Reshaping a minibinder against a mussel C-type lectin domain

Our target is a C-type lectin domain-containing protein from Mytilus, possibly just one domain of it: MISTGQTNKRFDLSRLIDCLFIPDSINAACPQGWTNMGGSCYIFNDEKMTWHDAMEWCKSKGGYLAEINDKQESDQLEKVAAGWHVEFFWLGAHDEQTEGVWVWETSQKRLTYTDWYPGEPNSFQGHEEDCLALFSLTSFHWVDYECQKLTNFICESP

We start from this 83-residue minibinder: QKNLEKQIAFFKELVAAAKSPVSAQKKAFEKLLKRAKGAGFSAEQRKRIRDLVDNILAQQDGSGLSDDVERQLYKLLYKILAQ

A model of the two together, with the target as the first chain:
Amino acid sequence: MISTGQTNKRFDLSRLIDCLFIPDSINAACPQGWTNMGGSCYIFNDEKMTWHDAMEWCKSKGGYLAEINDKQESDQLEKVAAGWHVEFFWLGAHDEQTEGVWVWETSQKRLTYTDWYPGEPNSFQGHEEDCLALFSLTSFHWVDYECQKLTNFICESP
Amino acid sequence: QKNLEKQIAFFKELVAAAKSPVSAQKKAFEKLLKRAKGAGFSAEQRKRIRDLVDNILAQQDGSGLSDDVERQLYKLLYKILAQ
């Protein structure tokens, strides 16, 4: 009886842990300064950094430069980006290792969903513009941009 | 060829209009866009040019174009020509 009550009851620590990680608080409770959109947390950072410094900043906050996996995510980020009245936001993709081969830095996956502005990425200058950005003049569609430029960026956290 | 020269001149005027005071930009762009067909741009190219103009007007906050944004605008315009 006591062993039965302790082994399979609602007091199971795995159930308590599941409740602590289950949607109501996690989906509604992003860290301060982050915004919940579609089940992830995002921060649109006001500071301008190089792509690599932005990546490290996002890591220091427990996240990563945003990785766009589908149209719904892309459309949501574009709408928020448009409200900022800034020129560029870094995202977490690059082709620094192999020109023309774009990968998401954190997941280490090749891009499957893309939202390149027509004519992007520019393979003619790909090694100089090896990092992915949203650009205001392309309606925040994707462009390749020089990784050493200082610009705004978007972090994501699951 | 003569269309290319007109198209390059058109792009220079477009960038100049984008750098003009915000109060004058809409009028300058309207005048310029009327000349796009005569410069030899296709219907598809003219649509893309109009979309860029609309984005320029929507994103203006009175501070003007930075040199970096101006350079990127030229790159976008020449990509329209190459398409």

On the target, the site combines aromatic residues on strands, including Phe88, Phe135, Phe140 and Tyr145, with loops carrying Tyr117, Phe124, Leu137 and several glutamates. The binder meets it with its third and fourth helices. Every structure and binding outcome here is computed, not measured.

We begin with Val69 to Gln, in the fourth helix, where the valine rests against the target's Glu87 and Phe135. Once this substitution is introduced, the predicted interaction weakens. The variant has no reliable pose, so we can only suspect that a polar amide is a poor trade for valine in these surroundings.

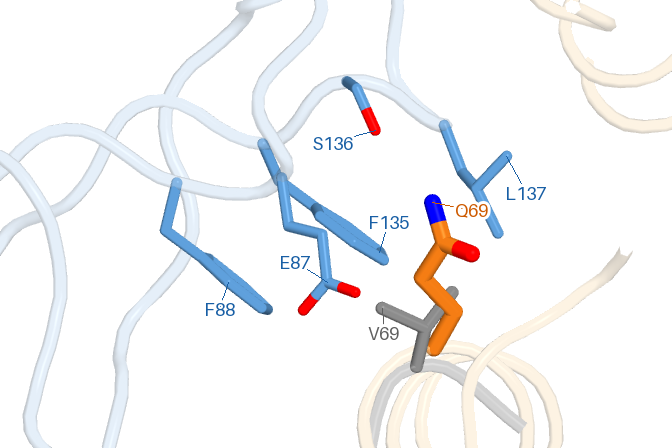
Val69 to Gln, with the old side chain gray, the new one orange, and target residues including Glu87 and Phe135 blue. Each close-up shows one of several predicted models, with close polar atoms joined by dashes; a bond that most other predictions lack is treated as absent in the text.

Next come Asn55 to Ser and Leu73 to Phe. Both original residues touch the target's Leu137, and the asparagine also hydrogen-bonds to that residue's backbone and to Ser139. It seems that this pair, placed in the running best, is unfavorable to predicted binding. The pose is uncertain. Serine may be too short or phenylalanine too bulky.

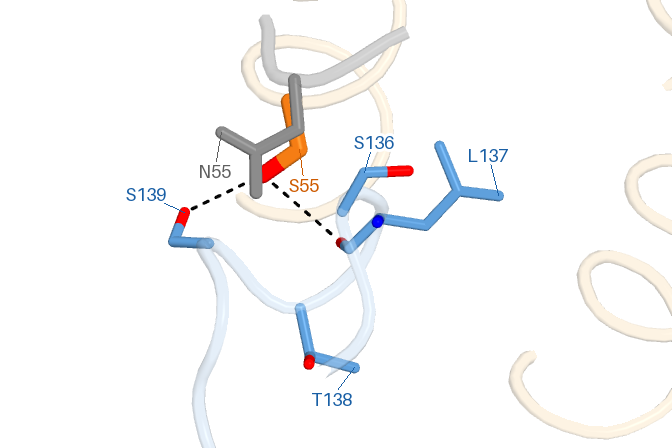
Asn55 to Ser, with target residues Ser136 through Ser139.

Now take Leu52 to Val with Leu76 to Ala. Leu52 touches the target's Leu137, while Leu76 lies against its Tyr117, Phe135 and Thr138. The pair weakens modelled binding. No dependable pose emerges, but both side chains shrink, which plausibly leaves hydrophobic surface uncovered.

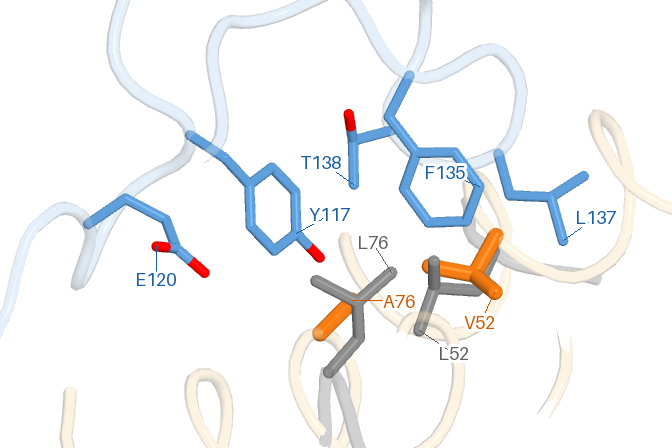
Leu76 to Ala and Leu52 to Val, with the target's Tyr117, Phe135, Leu137 and Thr138.

Consider Gln59 to Tyr and Gln72 to Val. Gln59, in the third helix, touches the target's Ser136, and Gln72 sits on its Phe88, Phe135 and Tyr145. When you put these into the binder, predicted affinity rises. Tyr59 reaches the target's Ala82 and Phe140 as well as Ser136, and Val72 keeps the same aromatic neighbors. A broader ring and a nonpolar side chain on an aromatic patch could each help. Both go into the running best.

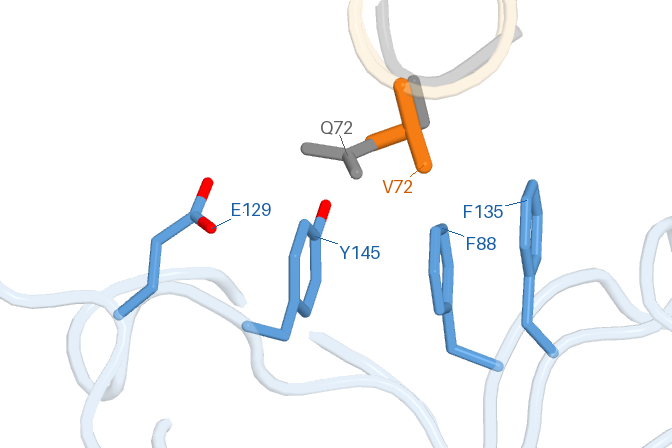
Gln72 to Val, with the target's Phe88, Phe135 and Tyr145.

Val69 to Gln returns, now with Arg71 to Tyr. The valine touches the target's Glu87, Phe135 and Leu137. The arginine forms salt bridges with the target's Glu129 and Glu146 but lies near its positive Lys149. Computed binding after these substitutions is improved, and we keep both. Gln69 retains the packing and adds a hydrogen bond to the target's Ser136, while Tyr71 hydrogen-bonds to Glu146 and removes the like-charge pairing. Since Gln69 fared worse alone, the tyrosine or the altered background may make the difference.

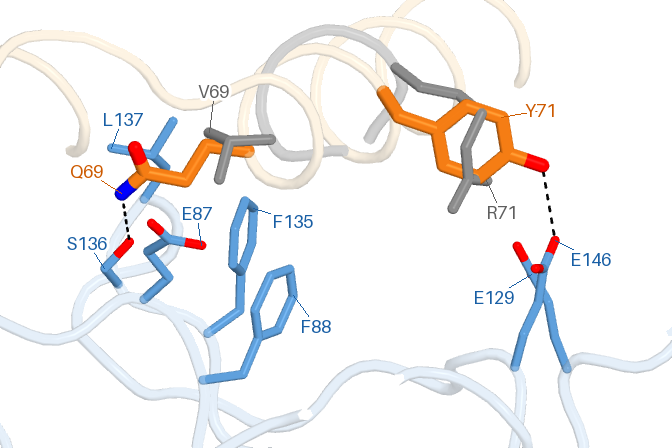
Val69 to Gln and Arg71 to Tyr, with target residues including Glu87, Glu129, Ser136 and Glu146.

We move to the loop between the two helices for Asp61 to Pro. The aspartate leans on the target's His85. Once proline is introduced, the predicted interaction strengthens greatly, giving a new running best. Proline makes no lasting contact with the target, but the binder's Tyr59 now meets His85. Perhaps proline, which restricts the backbone, holds the loop in a helpful shape.

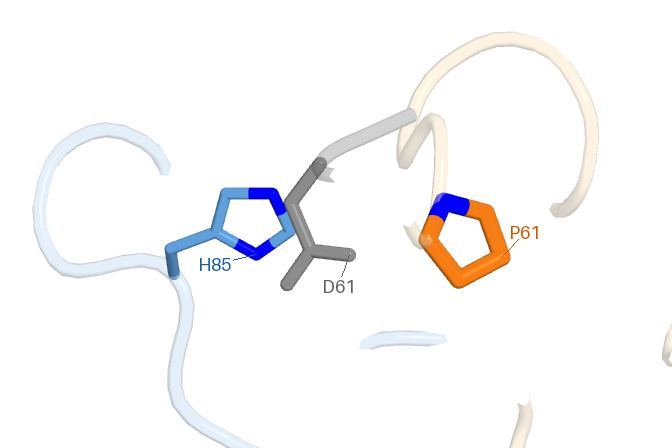
Asp61 to Pro, with the target's His85.

The next variant combines Asp51 to Asn and Asp68 to Glu. Asp51 only grazes the target's Tyr117, and Asp68 forms a salt bridge with the target's Lys149 while sitting near its negative Glu87. In the model, this pair seems strongly unfavorable to binding. Yet Asn51 hydrogen-bonds to Tyr117, and Glu68 keeps the salt bridge while reaching the target's Phe88 and Tyr145. These contacts do not explain the loss.

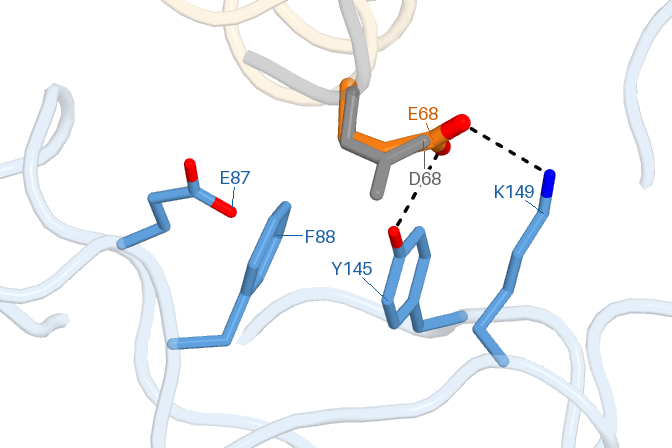
Asp68 to Glu, with the target's Glu87, Phe88, Tyr145 and Lys149.

Then we have Tyr59 to Gln and Gln69 to Glu. The tyrosine covers the target's His85, Ser136, Leu137 and Phe140, and the glutamine touches its Glu87 and Phe135 and hydrogen-bonds to Ser136. The pair sharply weakens predicted binding, and the pose becomes uncertain. Losing the ring could be costly, as could putting a negative charge beside Glu87.

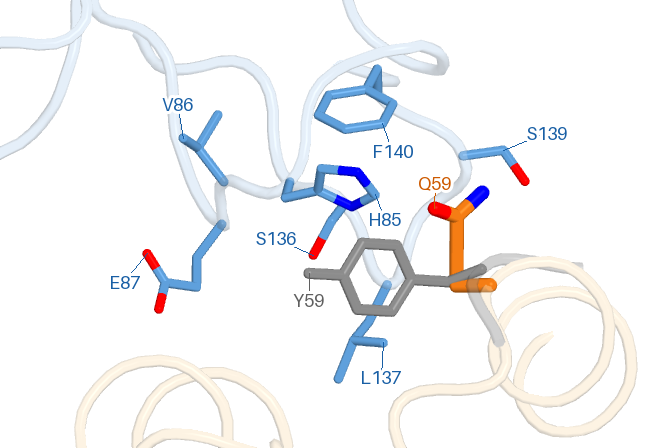
Tyr59 to Gln, with target residues including His85, Ser136, Leu137 and Phe140.

Leu52 to Phe changes a third-helix residue that now rests on the target's Tyr117. When you put it into the binder, expected affinity falls steeply. The ring touches both Tyr117 and the target's Leu137, but the binder's Asn55 shifts from Tyr117 and Thr138 toward Leu137, and its Tyr59 leaves His85. The extra bulk may displace the helix.

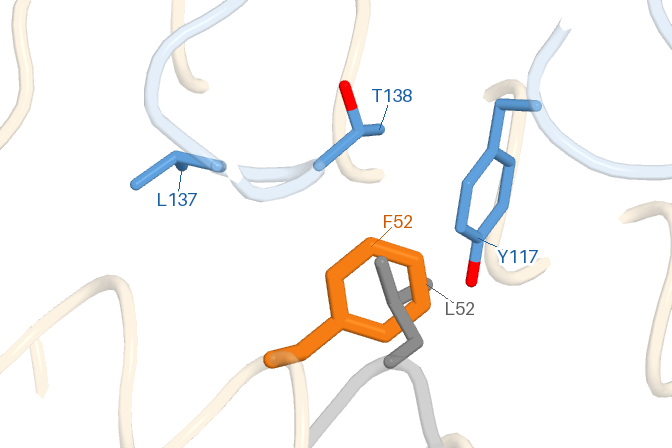
Leu52 to Phe, with the target's Tyr117, Leu137 and Thr138.

Now come Asn55 to Trp and Tyr71 to Gln. The asparagine hydrogen-bonds to the target's Tyr117 and Ser139 and touches its Thr138, while the tyrosine here only brushes its Glu129 and Glu146. Predicted binding after this pair is much reduced. Trp55 spreads over its predecessor's partners and the target's His141 but makes neither hydrogen bond, and Gln71 scarcely reaches the target's Lys149. Position 55 may need a small polar group, though either substitution could be responsible.

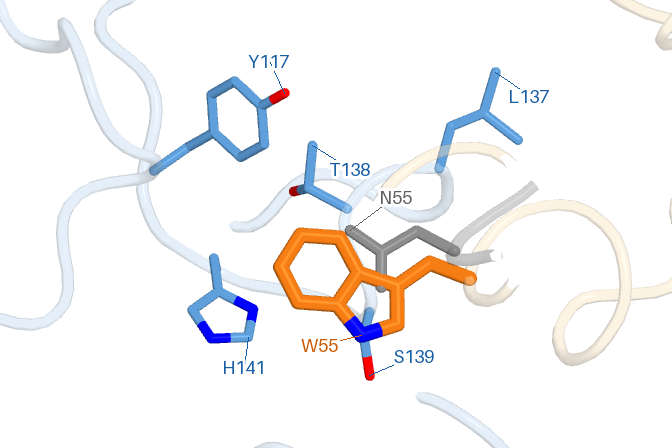
Asn55 to Trp, with the target's Tyr117, Thr138, Ser139 and His141.

Ala58 to Ile and Tyr71 to Trp enlarge two lightly engaged residues, the alanine near the target's Ser139 and the tyrosine near its Glu129 and Glu146. Once they are introduced, the modelled interaction weakens greatly. Ile58 finds no steady partner, Trp71 lies against the target's Phe124, and the binder's Asn55 loses its hydrogen bond to the target's Tyr117. The added bulk may unsettle the fit.

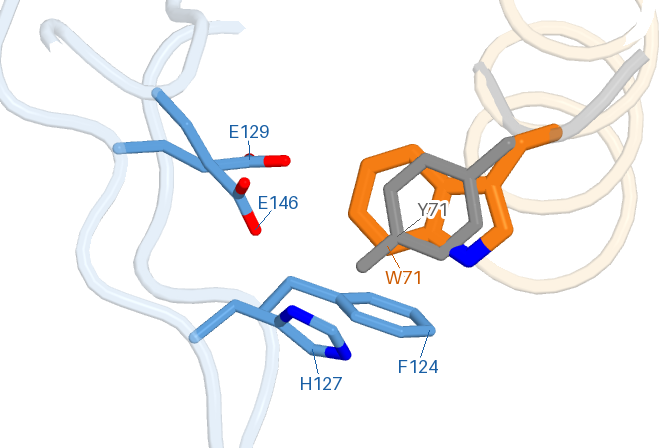
Tyr71 to Trp, with the target's Phe124, His127, Glu129 and Glu146.

Asn55 to Asp keeps the shape of the residue that links the target's Tyr117, Thr138 and Ser139. Placed in the running best, it appears unfavorable to computed binding. The aspartate holds on to Thr138 and Ser139, but the hydrogen bond to Tyr117 disappears. A neutral amide, which both donates and accepts hydrogen bonds, probably suits this spot better than a charged carboxylate.

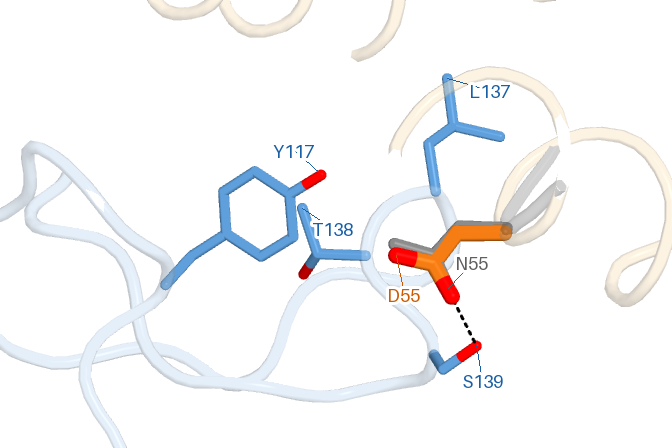
Asn55 to Asp, with the target's Tyr117, Thr138 and Ser139.

Next, Leu52 to Arg joins Leu76 to Ala. Both leucines touch the target's Tyr117, and Leu76 also meets its Glu120 and Phe135. The pair greatly weakens predicted binding. With no trustworthy pose, we can only infer that adding a charge and trimming a side chain spoils the hydrophobic cover around Tyr117.

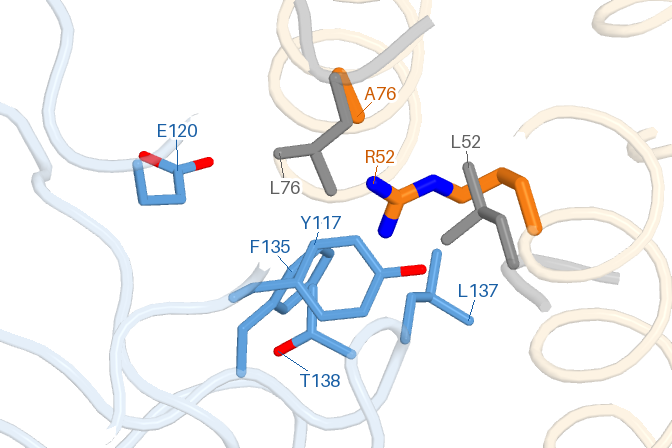
Leu52 to Arg and Leu76 to Ala, with target residues including Tyr117, Glu120 and Phe135.

Take Arg48 to Glu with Ser66 to His. The arginine skims the target's Tyr117, Pro118 and Gly119, and the serine, in the binder's loop, hydrogen-bonds to the target's Glu87. When you put these in, predicted affinity drops a long way. The pose is unresolved. Glutamate may be unwelcome on this acidic face, or histidine may fail to replace the serine's hydrogen bond.

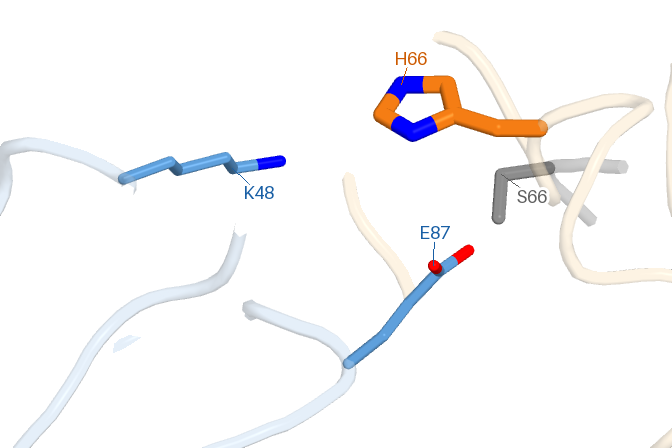
Ser66 to His, with the target's Lys48 and Glu87.

Lys79 to Gly removes a fourth-helix side chain that touches the target's Glu120 and Asn122 and forms salt bridges with Glu120 and Asp144. Computed binding after this substitution is improved, so it joins the running best. The glycine hardly touches Asn122, but the binder's Tyr71 and Tyr74 now settle against the target's Phe124. Removing the lysine may let that target loop approach, a gain that could outweigh the salt bridges.

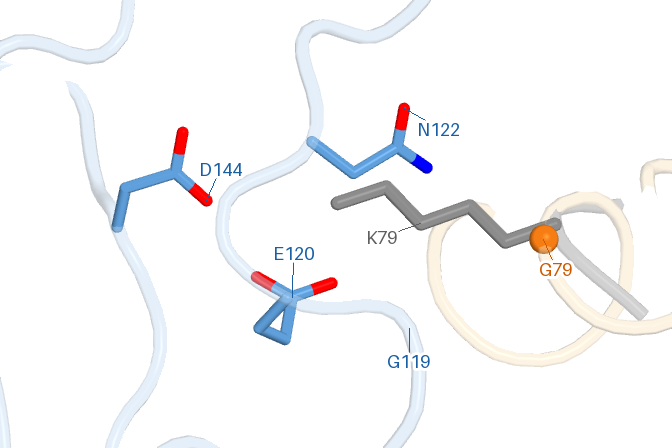
Lys79 to Gly, with the target's Gly119, Glu120, Asn122 and Asp144.

Leu52 to Ile and Leu76 to Val revisit the leucines on the target's Tyr117, with Leu76 also on its Glu120 and Phe135. Once they are introduced, the predicted interaction weakens. Ile52 makes only glancing contact, Val76 trades Glu120 for the target's Thr138, and the binder's Arg48 and Asn55 lose hydrogen bonds to the target's Pro118 backbone and Tyr117, respectively. Branching close to the backbone may fit less well here.

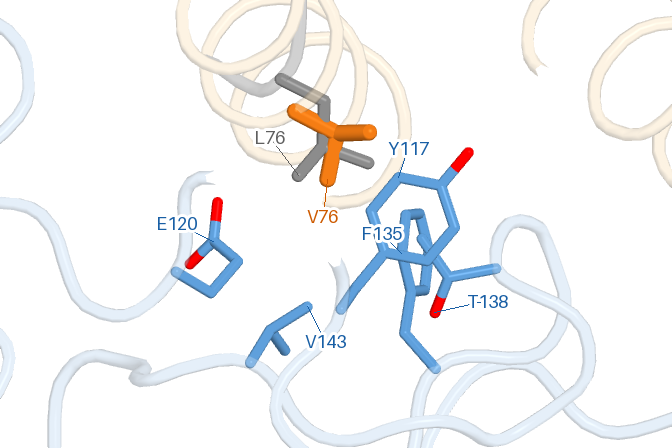
Leu76 to Val, with target residues including Tyr117, Glu120, Phe135 and Thr138.

Now Leu76 to Val is paired with Tyr74 to Asn. The leucine has the same partners, and the tyrosine rests on the target's Phe124. This pair seems inconsequential for predicted binding, and the running best stays. Asn74 still touches Phe124, and Val76 still covers the target's Tyr117 and Phe135. That points toward Ile52 as the previous variant's problem, although Asn74 could be masking a cost of valine.

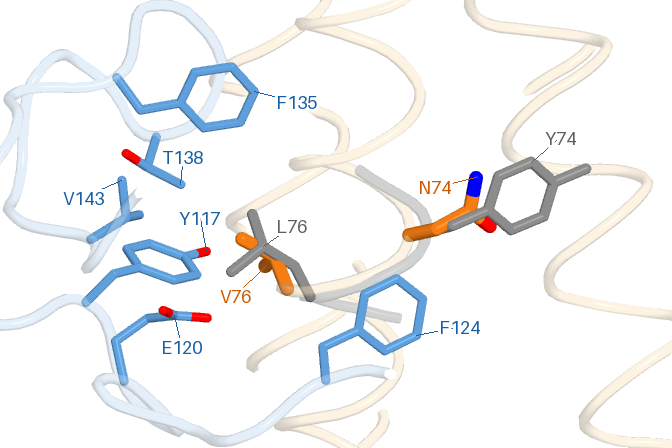
Leu76 to Val and Tyr74 to Asn, with target residues including Tyr117, Phe124 and Phe135.

Leu76 to Asp changes only the leucine lying on the target's Tyr117, Glu120 and Phe135. It severely weakens modelled binding. The aspartate loses Phe135 and sits close to the negative Glu120, while the binder's Tyr74 leaves the target's Phe124. Charge repulsion and lost hydrophobic packing are the likely causes.

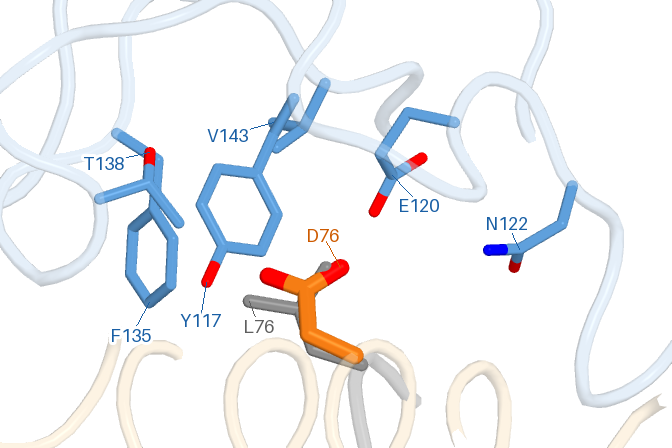
Leu76 to Asp, with target residues including Tyr117, Glu120 and Phe135.

The best design overall is the variant that introduced Gly79: QKNLEKQIAFFKELVAAAKSPVSAQKKAFEKLLKRAKGAGFSAEQRKRIRDLVDNILAYQPGSGLSDDQEYVLYKLLYGILAQ

It carries Gln59 to Tyr, Asp61 to Pro, Val69 to Gln, Arg71 to Tyr, Gln72 to Val and Lys79 to Gly. It is predicted to bind far better than the start, with a confidently modelled interface.

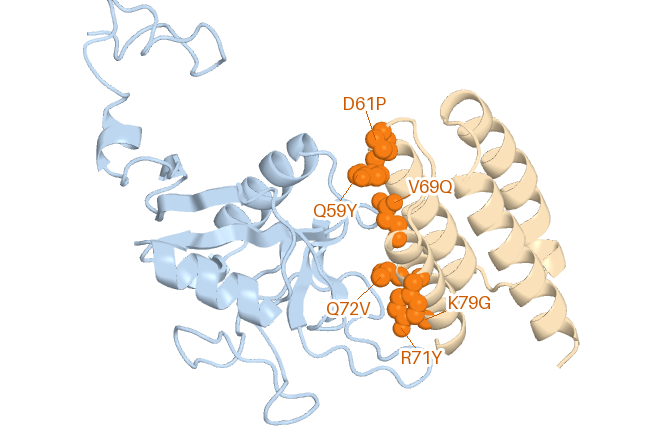
The whole final complex, with the target pale blue, the binder pale orange, and side chains that differ from the start as orange spheres.

So what does this target want? The predictions favor a nonpolar center, with the binder's Val72 and Leu76 on the target's aromatic residues around Phe135, Leu52 on its Tyr117, and Leu73 on its Leu137. On the flanks they favor rings: the binder's Tyr59 across the target's His85 and Phe140, and its Tyr71 against Phe124, where Tyr74 also sits but seems replaceable.

Among polar groups, the predictions favor a neutral amide at binder position 55, bridging the target's Tyr117 and Ser139. In the best model, the binder's Gln69 and Ser66 hydrogen-bond to the target's Ser136 and Glu87, respectively, and its Lys75 pairs with the target's Glu120, Glu129 and Asp144. The predictions also favor proline at 61 and glycine at 79, probably for the contacts they let other residues make.

They argue against negative charge at binder positions 55 and 76, against a bulky ring at 52 and, less directly, against alanine at 76. And they caution against judging by contacts alone, since a variant can gain partners and still lose predicted affinity.